# Designing a minibinder for a transposase-like zinc-binding protein

How does a small protein grip a surface that is partly oily and partly charged? The site here mixes aromatic and aliphatic side chains with lysine, arginine and acidic residues, on helices and neighboring loops. Covering the nonpolar parts is favorable, but any charge buried along the way needs a partner to replace the water it loses.

The target is a transposase-like zinc-binding domain-containing protein from uncultured Sneathia sp., possibly just one domain of it: MEEKAIDKYLALNKEDQKSIYDNMLEEYVKKVRVCFFCKSRKIKKNGKQYNIQRFICLKCSKTFAVSTLPPQNKLKKYISLYIKEYDIKKISDILNVSPKQQFQWRTKFIDEINKIYEN

The starting binder has 90 residues: NSEEEMFEELLKEIVKNPELREALKKLVKLVEKGKKEVQAMKNGYVIIIDVQENGRVILYLGKGRIMLQKRFKNKEEALKYAEEALKEYQ

In silico complex, binder last:
Amino acid sequence: MEEKAIDKYLALNKEDQKSIYDNMLEEYVKKVRVCFFCKSRKIKKNGKQYNIQRFICLKCSKTFAVSTLPPQNKLKKYISLYIKEYDIKKISDILNVSPKQQFQWRTKFIDEINKIYEN
Amino acid sequence: NSEEEMFEELLKEIVKNPELREALKKLVKLVEKGKKEVQAMKNGYVIIIDVQENGRVILYLGKGRIMLQKRFKNKEEALKYAEEALKEYQ
């Protein structure tokens, strides 16, 4: 199952591989781009402090830092390490990404691959 | 083998191992006490019980690079499933 998914991904052209990454990133950003305190999606940029983007929640008026949003390159690096079949612990150590986040990204990665092959 | 069969086999492997069995028992107790997300990592294995806001539960099992999961409609069914596996190897 997992082995076949990696083979399926590697057989795709570059445009399809990029589409999978873009869809994973889009879904992930939607899940995490919420107010840290009240979970409202009504947030906007509120300047930078020490070169870190801050946000303000329009519902509760509290502010928070971009650090609640993961860097985009961690997802790209995760896919790279996953297709090389690194174990969960090693990926956690390299990327500082929780096992639960890895399970979630793996699930979405496989789902996106399967969607392409269903057509 | 289906992914469900692989999950069952990994769960059996976990409950047969005393250290992993005890880890699973502790996670079950924490969820019974109201914890929403609990995990253990031991000897290259990962066990996660994740009680979601909608009341559904996901049991994640990892071994090395292998990642498997099983979904349950509520906490009662997830804990019952885990406790039945634990009972076989007490």

All structures and binding outcomes here are computational estimates, and none has been measured. Each candidate is built from the best design so far, the incumbent, and compared with it. Swaps always refer to binder residues.

## 1. M67Y

Binder M67, on strand 4, lies against target I88, Q102, F103 and R106, and its backbone hydrogen-bonds to R106. What happens with tyrosine here?

Result: The candidate outperforms the start in silico and becomes the incumbent. Y67 loses the backbone bond but keeps those neighbors, adds contact with target Y82 and hydrogen-bonds to target Y78. Its ring probably fills this partly aromatic patch more fully while the hydroxyl finds a polar partner.

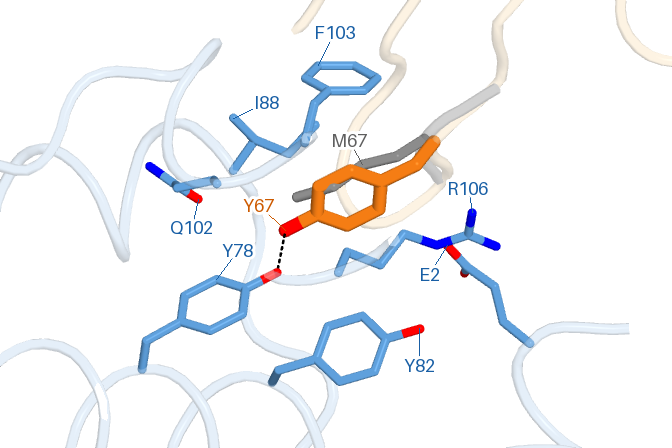
M67Y among target Y78, Y82, I88, F103 and R106, with the old side chain gray, the new one orange and target residues blue. Only one of the repeated predictions is pictured each time, with dashes for its possible hydrogen bonds; the text counts only contacts that most of the models share.

## 2. E37D

On strand 1, binder E37 rests against target K100 and forms a salt bridge with it. Does shortening the acid by one carbon matter?

Result: It is expected to make a stronger binder, and D37 is carried forward. The contact and salt bridge both persist, so the contacts do not explain the gain. Aspartate may hold the charge in place with less flexibility to lose.

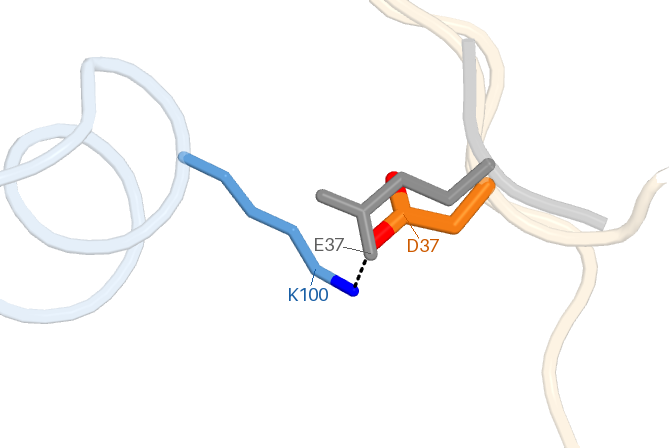
E37D beside target K100.

## 3. L68H

Binder L68, on strand 4, only grazes target M1 and F103. How does histidine fare in its place?

Result: It underperforms in silico by a wide margin and is dropped. H68 still brushes F103 but not M1. Elsewhere, binder E3 loses contact with target M1, and binder R65 loses a backbone hydrogen bond to target D87. A polar ring may disturb the packing that positions this strand.

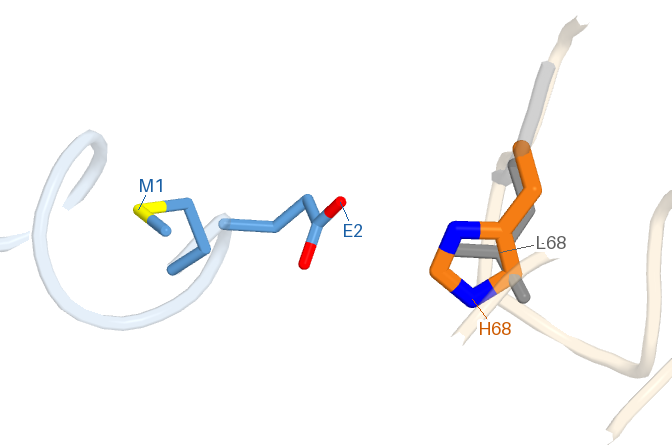
L68H with target M1 and E2.

## 4. L61N/R65M/Y67F

Binder L61, on strand 3, scarcely reaches target F103. R65, in a loop, lies against target E85, pairs with its charge and makes the backbone bond to D87. Y67 sits in the aromatic patch, bonded to Y78. What follows when all three change?

Result: A much weaker binder is expected, and the incumbent stays. No reliable bound arrangement emerges. The swaps remove a leucine, a positive charge and the hydroxyl that reached Y78, but their effects cannot be separated.

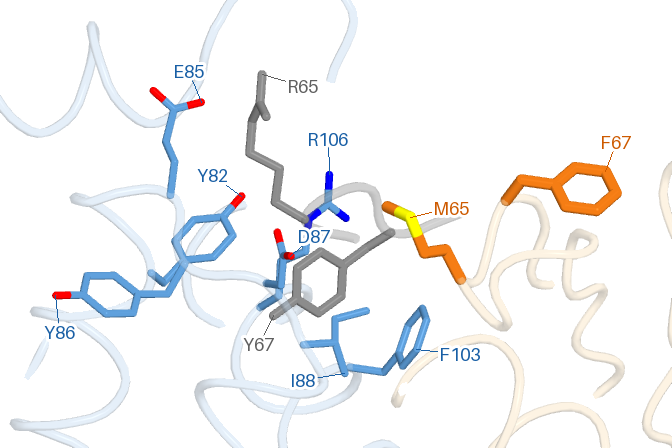
Y67F and R65M laid onto the earlier design's pose, near target Y82, E85, D87, F103 and R106.

## 5. E3Y/Q39R/R65M

Binder E3, on helix 1, contacts target M1, while Q39, on strand 1, sits at the fringe of target P99 and K100. R65 pairs with E85. What do tyrosine, arginine and methionine do at these positions?

Result: The candidate falls far short in silico and is set aside, with no dependable pose to inspect. Each swap makes a change in charge, and any of them could contribute.

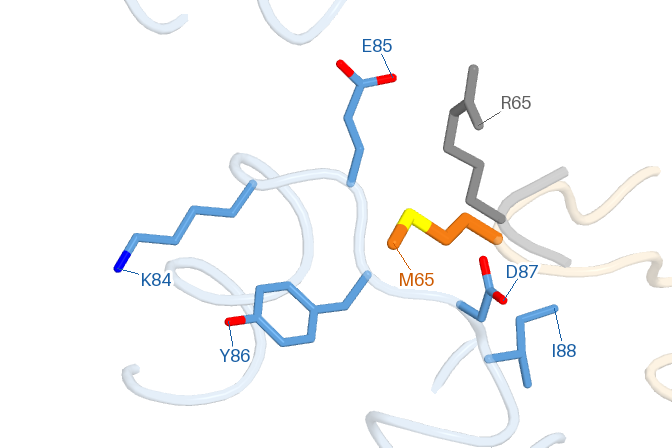
R65M laid onto the earlier design's pose, by target E85, Y86 and D87.

## 6. Q39R

Binder Q39 makes only glancing contact with target P99 and K100. What does arginine do here on its own?

Result: This too is expected to be a far weaker binder, and it cannot be placed with confidence. Its positive charge may repel K100 or compete for the binder acids around it. The swap could alone account for the previous result, though that does not clear its companions.

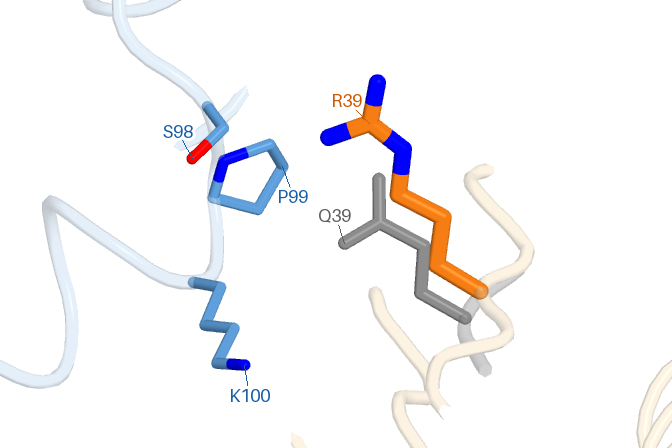
Q39R near target S98, P99 and K100.

## 7. G64R

Binder G64, in a loop, makes a backbone-to-backbone hydrogen bond with target I88. What comes of giving it a long, positive side chain?

Result: The candidate roughly ties the incumbent in silico and is not kept. R64 preserves the I88 bond and meets target D87 in a salt bridge, while binder R65 loses its backbone bond to D87. Gain and loss may cancel.

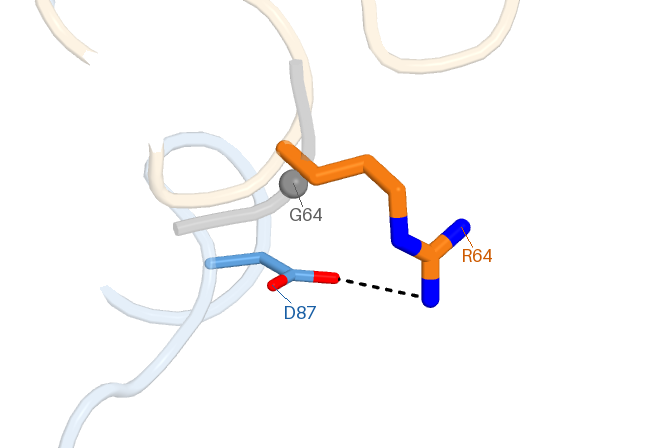
G64R beside target D87.

## 8. G64H

Binder G64 still meets target I88 through its backbone. How does a histidine ring fare at the same spot?

Result: A stronger binder is expected, making this the new incumbent. H64 keeps the I88 bond and rests against D87, and R65 again gives up its backbone bond. Histidine does better than arginine without a salt bridge, perhaps because a compact ring covers D87 at a smaller cost in flexibility.

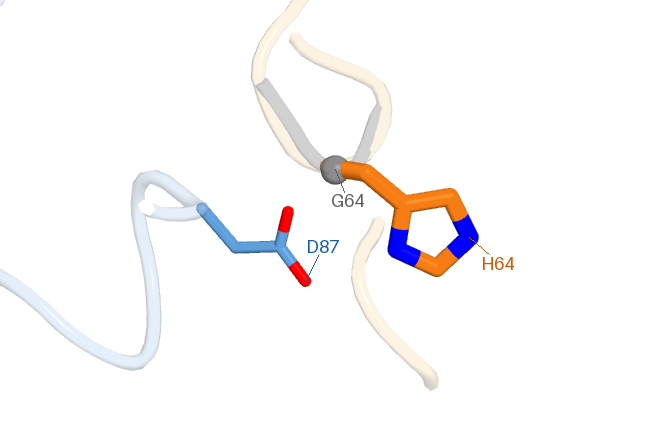
G64H beside target D87.

## 9. L61A

Binder L61 has only marginal contact with target F103. What is the effect of trimming it to alanine?

Result: The candidate underperforms in silico, so leucine stays. A61 has the same faint contact, leaving the loss unexplained at the interface. Leucine may support the binder's own fold.

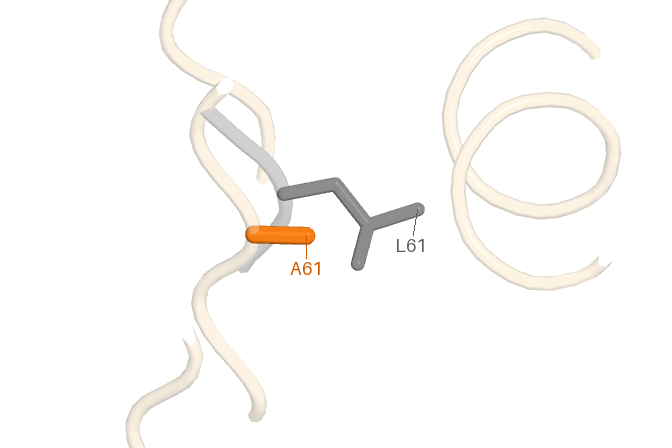
L61A, with no target residue close enough to be drawn.

## 10. D37H

Binder D37 lies against target K100 in a salt bridge. How does histidine compare?

Result: It is expected to be a much weaker binder and is discarded. No trustworthy complex is predicted. Both acids seen here pair with K100, whereas histidine carries no negative charge, which likely explains the drop.

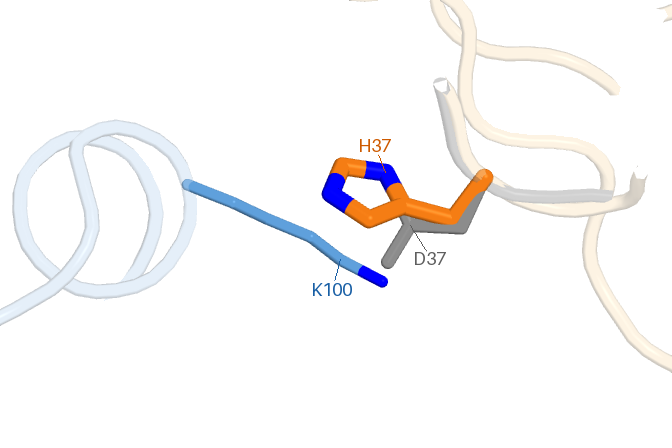
D37H laid onto the earlier design's pose, beside target K100.

## 11. D50Q/L61I/I66K

Binder D50, on strand 2, also touches and salt-bridges target K100. L61 skims F103, and I66, on strand 4, skims target E2 and I88. What happens with an amide, a leucine isomer and a lysine, respectively?

Result: In silico, the candidate underperforms badly and finds no convincing binding mode, so the incumbent holds. Removing an acid from K100 is a plausible cause, but the other swaps could disturb the sheet.

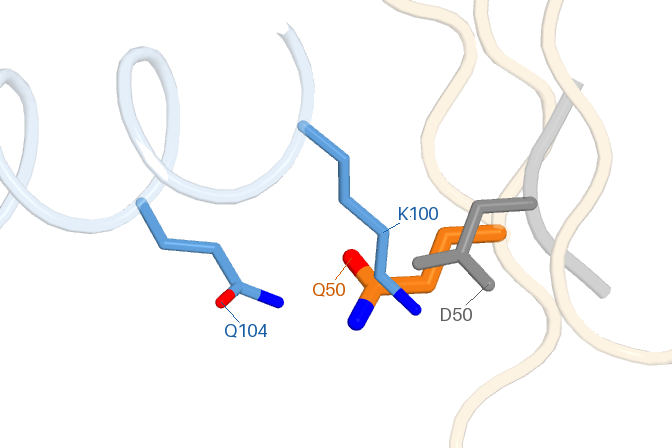
D50Q with target K100 and Q104.

## 12. M6L/I48K/Y67V

Binder M6, on helix 1, lightly touches target M1. I48, on strand 2, nestles against target P99, K100 and F103, and Y67 occupies the aromatic patch. Where does this combination land?

Result: It lands far below the incumbent in silico and is dropped, its placement uncertain. Lysine would bring positive charge toward K100 and nonpolar surface, and valine could not reach as far as tyrosine. Neither explanation is tested alone.

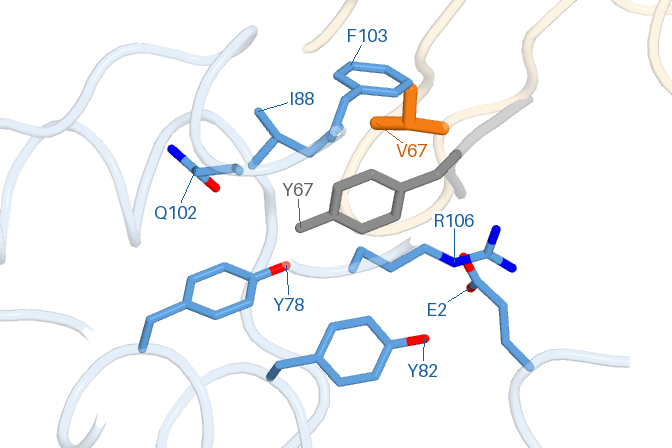
Y67V laid onto the earlier design's pose, among target Y78, Y82, I88, F103 and R106.

## 13. L61R

Binder L61 remains at the edge of contact with target F103. What does a larger, charged residue do there?

Result: A far weaker binder is expected, with no credible pose, and leucine is retained. Together with the milder loss for alanine, this suggests that the binder needs a well-fitting nonpolar residue here to hold its shape.

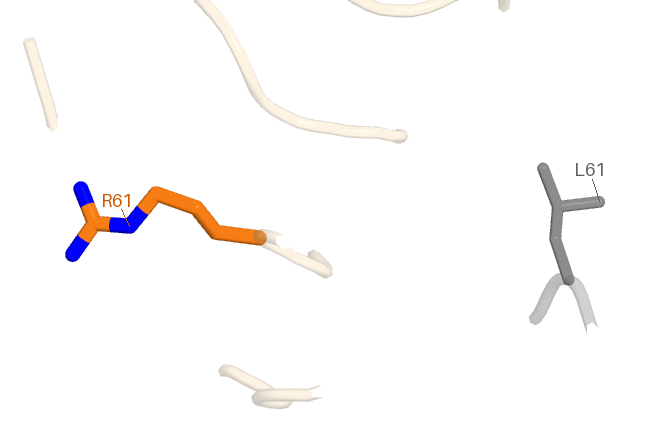
L61R laid onto the earlier design's pose, with no target residue near enough to be drawn.

## 14. R65K

Binder R65 touches target E85 and forms a salt bridge with it. Does the kind of positive side chain matter?

Result: The two perform about equally in silico, and the incumbent is unchanged. K65 keeps the salt bridge while its close contact shifts from E85 to target D87. Either residue appears to suit this acidic loop.

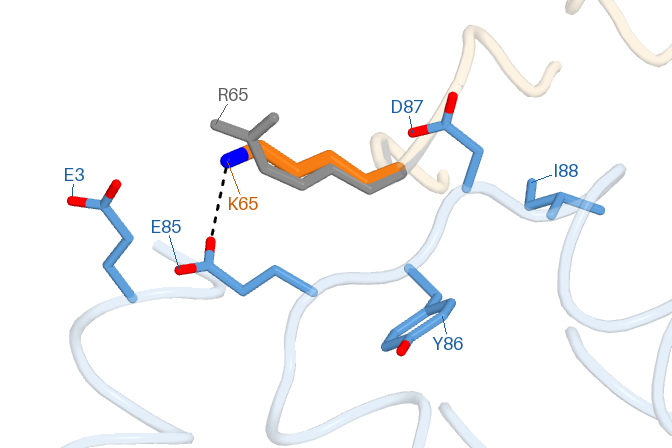
R65K near target E85, Y86 and D87.

## 15. M41W/R65W/Y67H

Binder M41, on strand 1, leans against target K89 and P99. R65 pairs with E85, and Y67 bonds to Y78 from the aromatic patch. What do two tryptophans and a histidine bring?

Result: The candidate underperforms heavily in silico and is not adopted. Its bound position is unresolved. The tryptophans may crowd the interface and histidine may underfill the patch, but no single swap can be blamed.

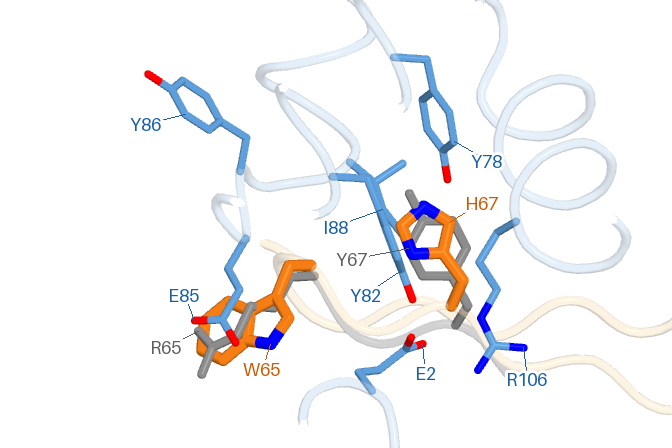
Y67H and R65W with target Y78, Y82, E85, I88 and R106.

## 16. R65H/Y81F/E83D

Binder R65 holds its salt bridge to target E85, while binder Y81 and E83, on helix 3, have no consistent target contact. How does changing all three turn out?

Result: The candidate is expected to be a stronger binder and takes over as incumbent. H65 stays against E85 without the salt bridge, and binder H64 gains a hydrogen bond to target D87. F81 and D83 still make no lasting contact. The loop may settle more favorably, but the credit belongs to the set.

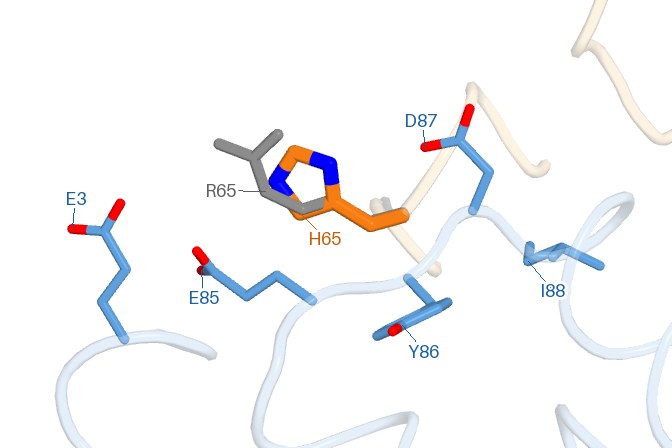
R65H near target E85, Y86 and D87.

## What this target wants

Candidate 16 is the best overall. It carries E37D/G64H/R65H/M67Y/Y81F/E83D, far outperforms the start in silico and has a confidently predicted interface.

Its sequence is: NSEEEMFEELLKEIVKNPELREALKKLVKLVEKGKKDVQAMKNGYVIIIDVQENGRVILYLGKHHIYLQKRFKNKEEALKFADEALKEYQ

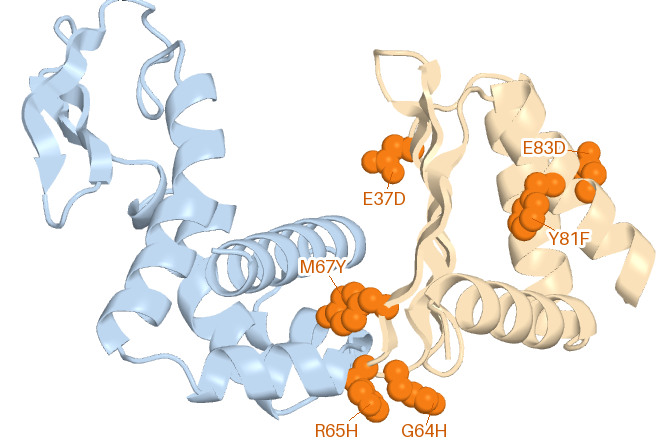
The final complex, with the target pale blue, the binder pale orange and side chains that differ from the start as orange spheres.

The predictions favor tyrosine over methionine at binder position 67, covering target Y82, I88, Q102, F103 and R106 and hydrogen-bonding to Y78. Around it, binder V46 meets I88, I48 and Y60 meet F103, M41 meets K89 and P99, and Q69 hydrogen-bonds to T107. These surrounding contacts appear in the model but are not tested individually.

At target K100, the predictions favor acidic partners: aspartate over glutamate at binder 37, alongside D50. At the target's acidic loop, they favor histidine at binder 64, touching D87 while its backbone bonds to I88. Binder 65 accepts arginine or lysine, and histidine in the final combination, so a salt bridge to E85 appears dispensable.

The predictions argue against removing the acid at binder 37, putting arginine at 39 near K100, or replacing the leucines at 61 and 68 with the residues tried. Those leucines hardly reach the target, yet they seem to support the surface that does.